A lysine on a helix of the target, a DUF1830 domain-containing protein from Oscillatoriales, lay between the two chains of the antibody Fv modelled against it. Every structure and effect described here was predicted, and none was measured.

Target sequence: MSHLNLCYYANRTAQIQILRVKQGQKIYWERVVFPQERIFFAAHHFDHLEIYEKTEYGVTKFENISCKYLMVVDEALAEVVK

Starting Fv: VH: EVQLVESGGGLVQPGRSLKLSCLASGSLSRFFEMKWIRQAPGKGLEWVASINRKGSETYYADTVKGRFTISRDNARNTLYLQMTSLRSEDTALYYCAAAYRGIFTPYSDFWGPGTVVTVSS VL: EIVLTQSPTTMAASPGEKVTLNCLASSSVFDVTWYQQKSGASPKLWIYGTSNLASGVPNRFSGSGSGTSYSLAISSMEAEDVATYYCLHDDEGYIYTFGAGTKLELK

This is the structural model for those sequences.
């Protein structure tokens, strides 16, 4: 699949989050996202974002969402994010 | 607000062709996905076809593969569904839908009111 | 390939009752989306990505589930909630399957 799409995520919680973009079971990339941090990333519409939160009892899975729900269309923003 | 308006439906005989149009009130280029969904009288929703933002990827339900073609003309703000070899099972209200998300706008989609296709002898 | 089975086919609820609508997938899926359709109207996006309420959806609605079992819940039925609810799954993106719908009526 040759088309990557611009995606956007904001950690609106007070917890440190660990984001993993997966294609099936394979992790494409992983990133720590601090509270209130906003990130842009590239993904295929069929990729999945797994979100984990670090708590005092360990790391727990917070959410799993298809990247198509995180896609944004902003040509000017795509030029800024390199 | 985004408005989508379908047109091109009508009464046709089996085996004939129709081309449906869906006109958007604004630029189609902001929609990263557009779809056709149909609903037969008194029945549920059935996905028909999808197309990505650039029009480079198209997908079809097995029931319409080889007979229907989805396309988009971003310059004319119009989505199309070319239907050929129509069957009575294709009788339905055909909806156009488009998906949108911005930095400050949560994921949403927009649907037109639909256009009626009746395939009858 | 994936079949979504919605149950019950029809449900009636009194104002104030808790309502749960089920969507069972024939094999494991990553998420399910829900649409609300009122008689004579186009469908409206209601819940996307299993649990995210679409804009304008009242907080009495919630979505949950994983694997093969998904649900839409209303904590307290209101008359305006009368509609048919469809679950939806996308197979690797742009390929979609709808359930047959659950018609929710006022008792």
């Amino acid at each position: 699949m040759s088309h990557l799409n611009l995606c956007y995520y904001a950690n609106r919680t007070a917890q440190i989050q660990i984001l993993r973009v997966k294609q099936g079971q394979k992790i494409y990339w992983e990133r720590v996202v601090f509270p209130q941090e906003r990130i842009f990333f590239a993904a295929h519409h069929f990729d999945h974002l797994e979100i984990y939160e670090k708590t005092e009892y360990g790391v727990t899975k917070f959410e799993n969402i298809s990247c198509k729900y995180l896609m944004v269309v902003d040509e000017a923003l795509a030029e800024v994010v390199k | 607000e985004v408005q989508l308006v379908e047109s091109g439906g009508g009464l046709v005989q089996p085996g004939r062709s129709l081309k449906l149009s869906c006109l958007a009130s604004g630029s189609l280029s902001r929609f990263f996905e557009m779809k056709w969904i149909r609903q037969a009288p008194g029945k549920g929703l059935e996905w028909v076809a999808s197309i990505n933002r650039k029009g480079s990827e198209t997908y079809y339900a097995d029931t319409v593969k080889g007979r229907f073609t989805i396309s988009r003309d971003n310059a004319r703000n119009t989505l199309y569904l070319q239907m050929t070899s129509l069957r009575s099972e294709d009788t339905a209200l055909y909806y156009c839908a488009a998906a949108y998300r911005g930095i400050f706008t949560p994921y949403s989609d927009f649907w037109g009111p639909g256009t009626v296709v009746t395939v009858s002898s | 390939e994936i079949v979504l089975t919605q149950s019950p086919t029809t449900m009636a609820a009194s104002p104030g009752e808790k309502v749960t609508l089920n969507c069972l997938a024939s094999s494991s899926v990553f998420d399910v989306t829900w649409y609300q359709q009122k008689s004579g109207a186009s469908p409206k996006l209601w819940i996307y990505g299993t649990s995210n309420l679409a804009s304008g959806v009242p907080n009495r609605f919630s979505g949950s589930g994983s694997g093969t079992s998904y649900s839409l819940a209303i904590s307290s039925m209101e008359a305006e909630d009368v509609a048919t609810y469809y679950c939806l799954h996308d197979d690797e993106g742009y390929i979609y399957t709808f359930g047959a719908g659950t018609k929710l009526e006022l008792k």

Heavy and light chain residues carry the prefixes H: and L: and are numbered sequentially along each chain, not by an antibody scheme. Unprefixed residues belong to the target.

The lysine, K68, initially formed a salt bridge with H:E33 and a hydrogen bond with L:Y96. Its neighbour Y69 was surrounded by H:Y107, L:Y48 and L:T33, while H:I103 rested on Y8, F40 and V72. Each variant was compared with the reference, the best design up to that point, beginning with this one.

The first variant swapped Y to I at position H:59, F to I at L:30, G to N at L:49 and E to V at L:92. L:F30 had packed on H48, while the others only grazed H45, F46, I65 or Y69. With these swaps introduced, predicted affinity held steady. L:I30 still covered H48 and L:N49 bonded to the N64 backbone, but L:D31 lost its bond to the S66 backbone, so gains and losses may have cancelled.

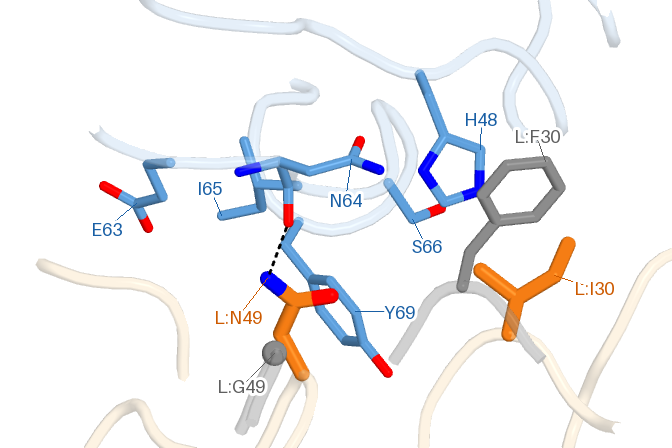
G to N at L:49 and F to I at L:30 near H48, N64 and Y69, with old side chains gray, new ones orange and target residues blue. Throughout, dashed lines are the polar contacts of just the one model drawn; the text counts only contacts that most of the models share.

Next came F to L at position H:32 and R to M at H:101. The CDR-H1 phenylalanine had lain on M71 and V73. The CDR-H3 arginine had hydrogen-bonded to the backbone of Y8, Y69 and L70. Once both swaps were made, the modelled interaction was severely undermined, and no reliable binding arrangement emerged. Methionine's side chain cannot donate hydrogen bonds, a likely cause, although the smaller leucine may have contributed.

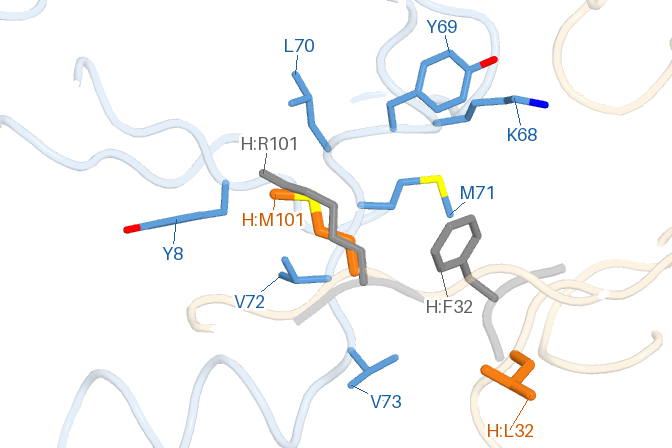
R to M at H:101 and F to L at H:32, with Y8, Y69, L70, M71 and V73.

Another variant combined Y to L at position H:59, G to Y at H:102, Y to R at H:107 and F to Y at L:30. The old residues had, respectively, brushed H45, brushed V72, packed on Y69 and packed on H48. Upon these swaps, the complex was predicted to form far less readily and could not be placed with confidence. Crowding at H:102 or loss of the ring at H:107 was plausible, but no swap could be singled out.

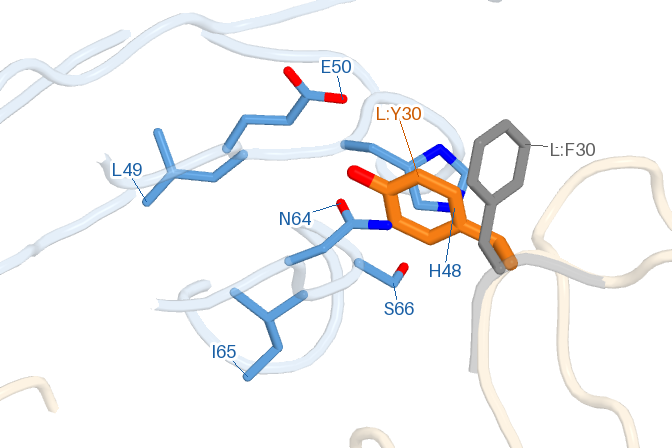
F to Y at L:30 near H48 and N64, with the variant laid onto the earlier design's pose.

T to S at position L:33 altered a CDR-L1 residue that hydrogen-bonded to Y69. The serine form was expected to grip the target about as tightly, and the reference stayed. The bond survived, suggesting that threonine's methyl group added little.

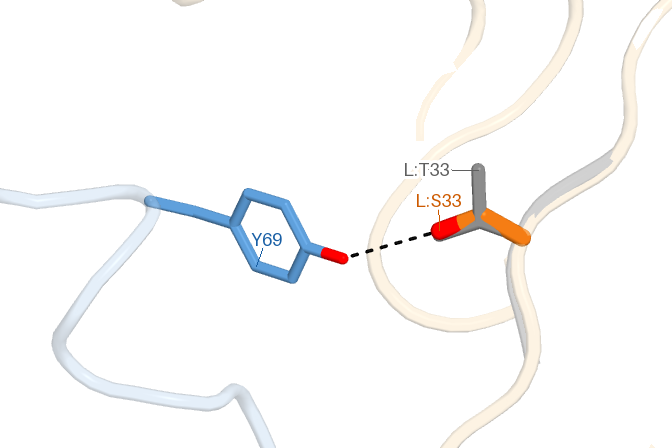
T to S at L:33 beside Y69.

R to G at position H:101 was paired with Y to F at L:96, changing the arginine that held the target backbone and the CDR-L3 tyrosine that packed on and bonded to K68. The computed outcome for engagement was a large loss, with no dependable pose. Both swaps removed hydrogen-bonding groups, and glycine probably loosened the loop too, so their shares were unclear.

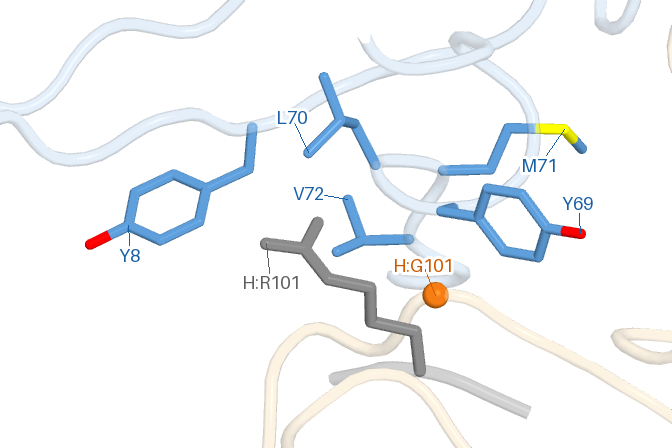
R to G at H:101 near Y8, Y69 and L70, with the variant laid onto the earlier design's pose.

The same arginine was swapped again, R to K at position H:101, along with F to L at H:104, which had only skimmed R38. With these introduced, predicted affinity fell. The lysine packed along Y69 to V72 and bonded through its main chain to V73, but arginine's bonds were gone, as was the salt bridge from H:E33 to K68. H:L104 found no lasting contact. Positive charge alone seemed insufficient, perhaps because arginine's broad guanidinium group can reach several backbone oxygens at once.

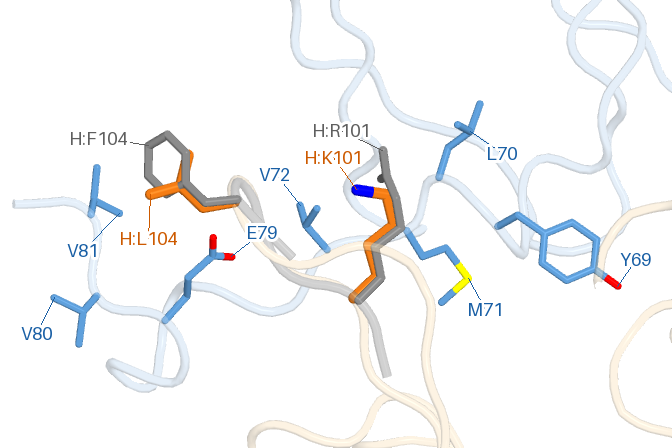
R to K at H:101 and F to L at H:104, with Y69 to V72 and E79 to V81.

R to Q at position H:53, in CDR-H2, came with F to Y at L:30. The old residues had packed on V73 and H48, respectively. Once these were made, the predicted interaction was strengthened, and this variant became the reference. Both contacts persisted, and L:Y30 also reached N64. A neutral side chain may have suited the valine, and a hydroxyl the polar asparagine, but neither was tested alone. L:Y30 had also been in an earlier variant that fared badly, showing how companions can mask a usable swap.

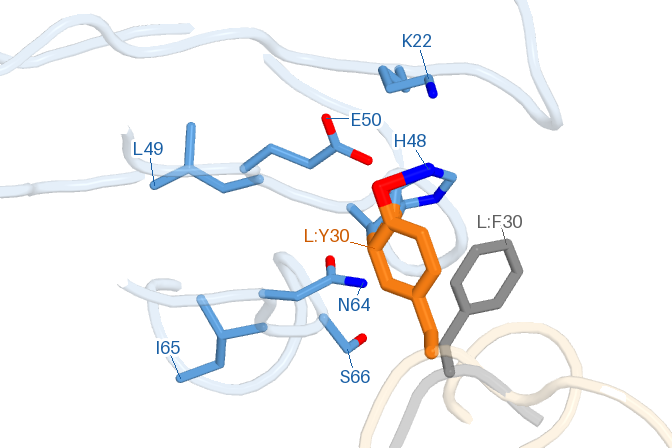
F to Y at L:30 beside H48 and N64.

Y to S at position H:107 changed only the CDR-H3 residue lying against Y69. Upon this swap, the complex was computed to form much less readily, and no trustworthy pose was found. Serine kept a hydroxyl but lacked the ring, so aromatic packing was probably what had been lost. That would also fit the earlier result with arginine here.

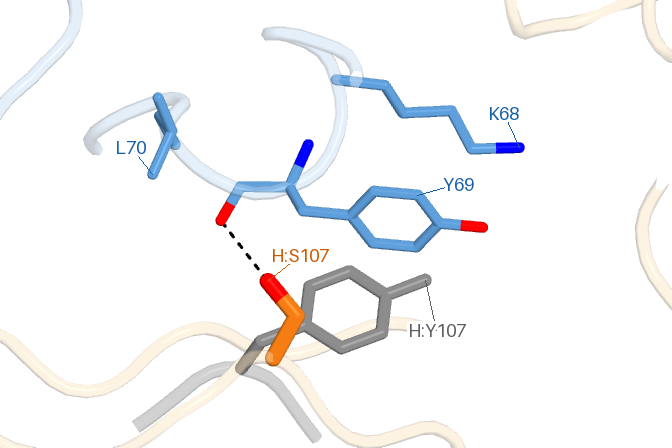
Y to S at H:107 beside K68, Y69 and L70.

F to Y at position H:104 and Y to R at L:94 replaced rings that rested on V80 and H45 in the reference. This form was predicted to grip about as tightly and was not kept. H:Y104 shifted onto E79, while L:R94 made no stable contact. Neither original contact appeared essential.

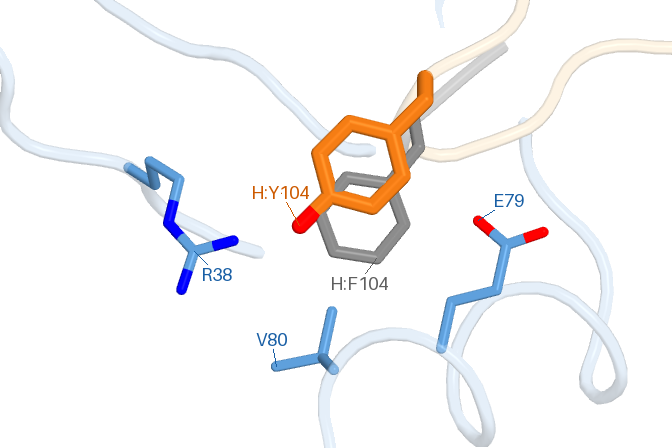
F to Y at H:104 near R38, E79 and V80.

Y to S at position H:59 and G to A at H:102 involved residues with only glancing contacts, the former with H45 and the latter with V72 and A76. The modelled outcome was no appreciable change, and the reference stood. The serine left the target, while the alanine stayed at its margin, where there was apparently room for a methyl group.

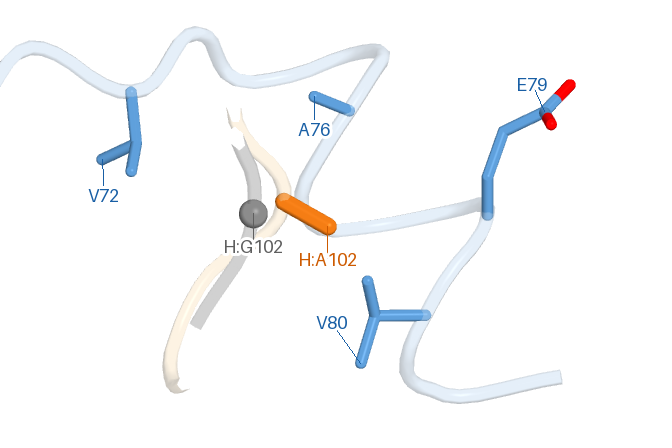
G to A at H:102 near V72 and A76.

The following variant swapped F to Y at position H:32, K to G at H:54, D to N at L:90 and D to Y at L:91. H:F32 had packed on M71 and V73 and L:D90 on K68, while the other two had no regular target contact. With these introduced, predicted affinity rose, and all four entered the reference. H:Y32 kept its packing and added a hydrogen bond to the K68 backbone, and L:N90 stayed against K68. New bonds also joined H:Y59 to H45 and the L:G93 backbone to K68. The added hydroxyl at H:32 was an appealing explanation, though the credit belonged to the set.

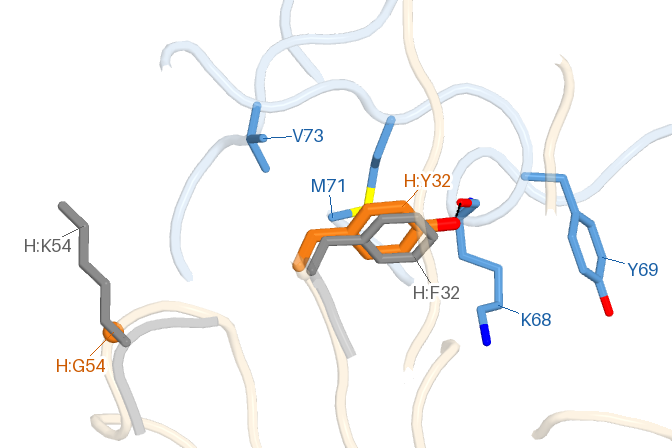
F to Y at H:32 and K to G at H:54, with K68, M71 and V73.

G to R at position H:102 and G to S at L:93 put side chains on a glycine that grazed V72 and A76 and another whose backbone bonded to K68. Once these were made, the computed interaction was weakened. H:R102 hardly engaged the target, and L:S93 bonded to H45 instead. H:Y32 lost its hold on K68 and M71, suggesting that the added bulk shifted the loops.

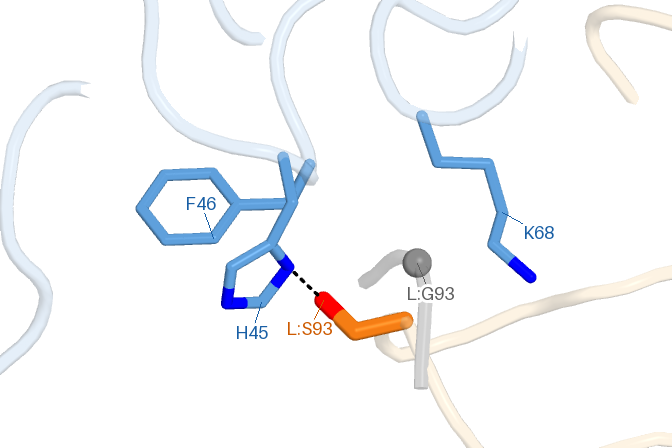
G to S at L:93 near H45, F46 and K68.

N to T at position L:52 changed the CDR-L2 residue that hydrogen-bonded to E63, on a target strand. Upon this swap, the complex was predicted to form less readily. Threonine scarcely met E63, and the bond from L:G93 to K68 also vanished. The shorter, branched side chain probably could not put a donor where asparagine's amide had been.

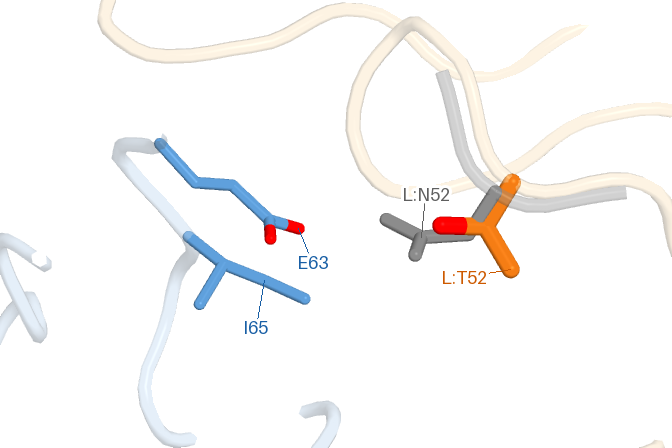
N to T at L:52 beside E63 and I65.

S to R at position H:27 altered a CDR-H1 residue with no consistent target contact. The arginine form was expected to grip about as tightly and was not adopted. It made a salt bridge with E79, but bonds to H3 and K68 lapsed elsewhere. Salt bridges at an exposed rim often gain little over contact with water, which may have applied here.

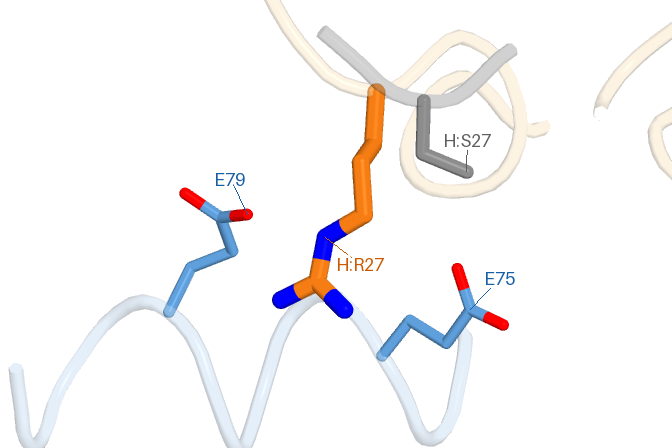
S to R at H:27 near E75 and E79.

I to P at position L:95 swapped a CDR-L3 residue that had no sustained contact with the target. The predicted outcome for engagement was an improvement, and the proline joined the reference. It made no steady contact either, although H:S56 gained a bond to H3 and H:Y59 packed on H45 while some other contacts faded. Proline may have stiffened the loop in a useful shape, but the contacts alone did not explain the gain.

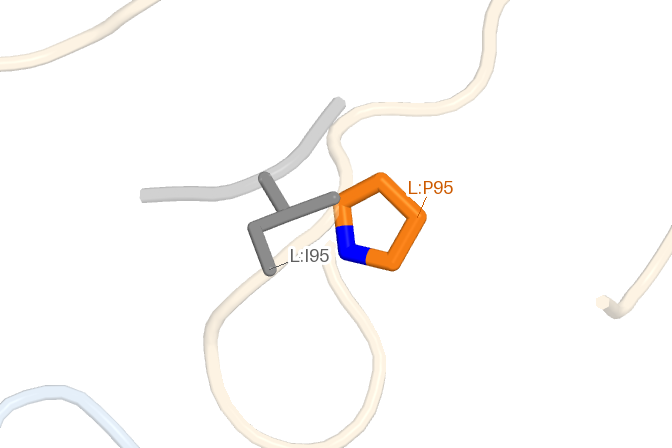
I to P at L:95, with no target residue close enough to be drawn.

E to K at position H:57 reversed the charge of a CDR-H2 residue that packed on S2 and H3 and bonded to the H3 backbone. With this swap introduced, modelled affinity fell sharply. The lysine bonded only to the M1 backbone, and nearby H:S56 and H:Y59 lost their bonds to H3 and H45. The target's amino-terminal segment seemed to need an acceptor here, which a lysine side chain cannot supply.

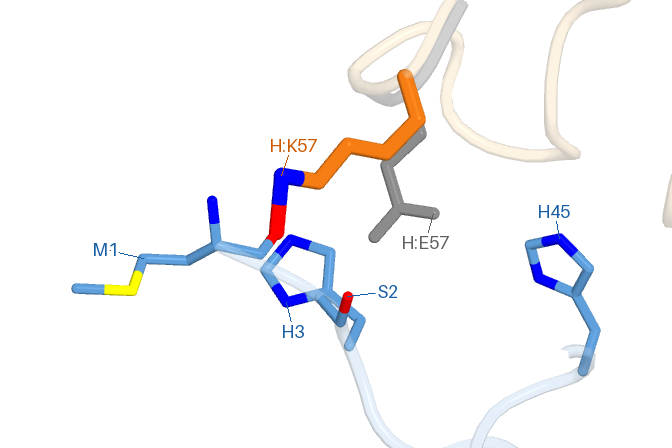
E to K at H:57 with M1, S2, H3 and H45.

A further variant swapped F to Y at position H:104, Y to F at H:107, N to D at L:52 and G to Y at L:93. In that order, the old residues had brushed R38, packed on Y69, bonded to E63 and bonded through the backbone to K68. Once these were made, the predicted interaction was badly undermined. H:F107 still packed on Y69 and H:Y104 remained marginal, but L:D52 set a negative charge beside E63 and L:Y93 lost the K68 bond. Repulsion and a disturbed CDR-L3 were likely causes, though neither was isolated.

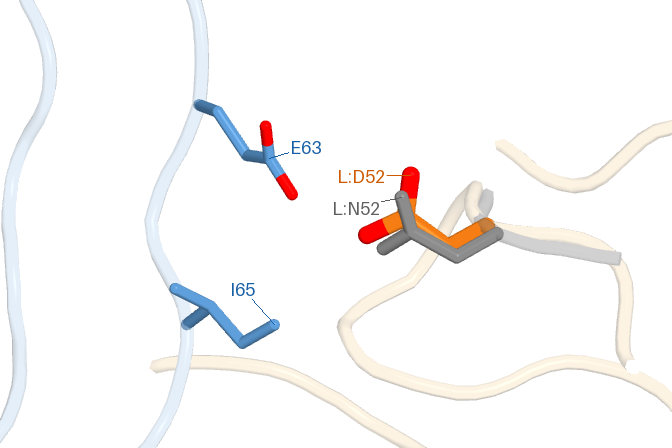
N to D at L:52 beside E63 and I65.

The best design overall was therefore the reference that gained the proline, and its predicted binding was far better than that of the start. It carried H:Y32, H:Q53, H:G54, L:Y30, L:N90, L:Y91 and L:P95.

Final Fv: VH: EVQLVESGGGLVQPGRSLKLSCLASGSLSRFYEMKWIRQAPGKGLEWVASINQGGSETYYADTVKGRFTISRDNARNTLYLQMTSLRSEDTALYYCAAAYRGIFTPYSDFWGPGTVVTVSS VL: EIVLTQSPTTMAASPGEKVTLNCLASSSVYDVTWYQQKSGASPKLWIYGTSNLASGVPNRFSGSGSGTSYSLAISSMEAEDVATYYCLHNYEGYPYTFGAGTKLELK

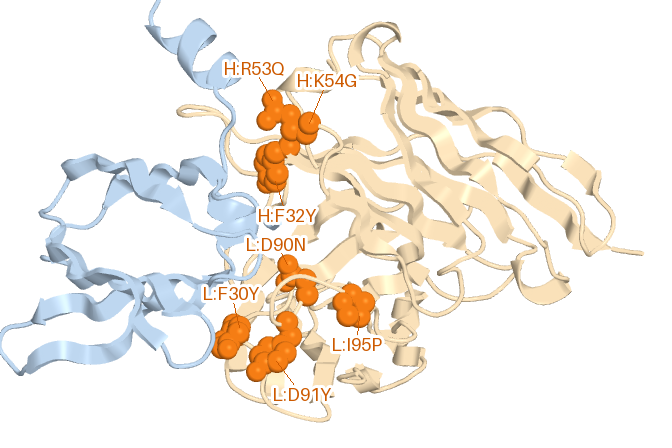
The whole final complex, with the target pale blue, the binder pale orange and side chains that differ from the start as orange spheres.

The predictions favored a binder that wrapped the stretch from K68 to V73. That meant arginine at H:101 to bond with the backbone, an aromatic ring at H:107 against Y69, and a small hydroxyl residue at L:33. Around K68, the best design used tyrosines at H:32 and L:96 and glycine at L:93, supported perhaps by proline at L:95. Further out, the models favored glutamate at H:57 for the amino terminus and a neutral amide at L:52 for E63, while tyrosine at L:30 covered H48 and the untested isoleucine at H:103 covered Y8, F40 and L77.

The swaps to avoid, by these predictions, were those that replaced the H:101 arginine, removed the H:107 ring, put a positive charge at H:57, or shortened or acidified L:52. Bulk at H:102 and any side chain at L:93 were also suspect, though seen only in combinations. Extra contacts at the rim offered little unless this core stayed intact.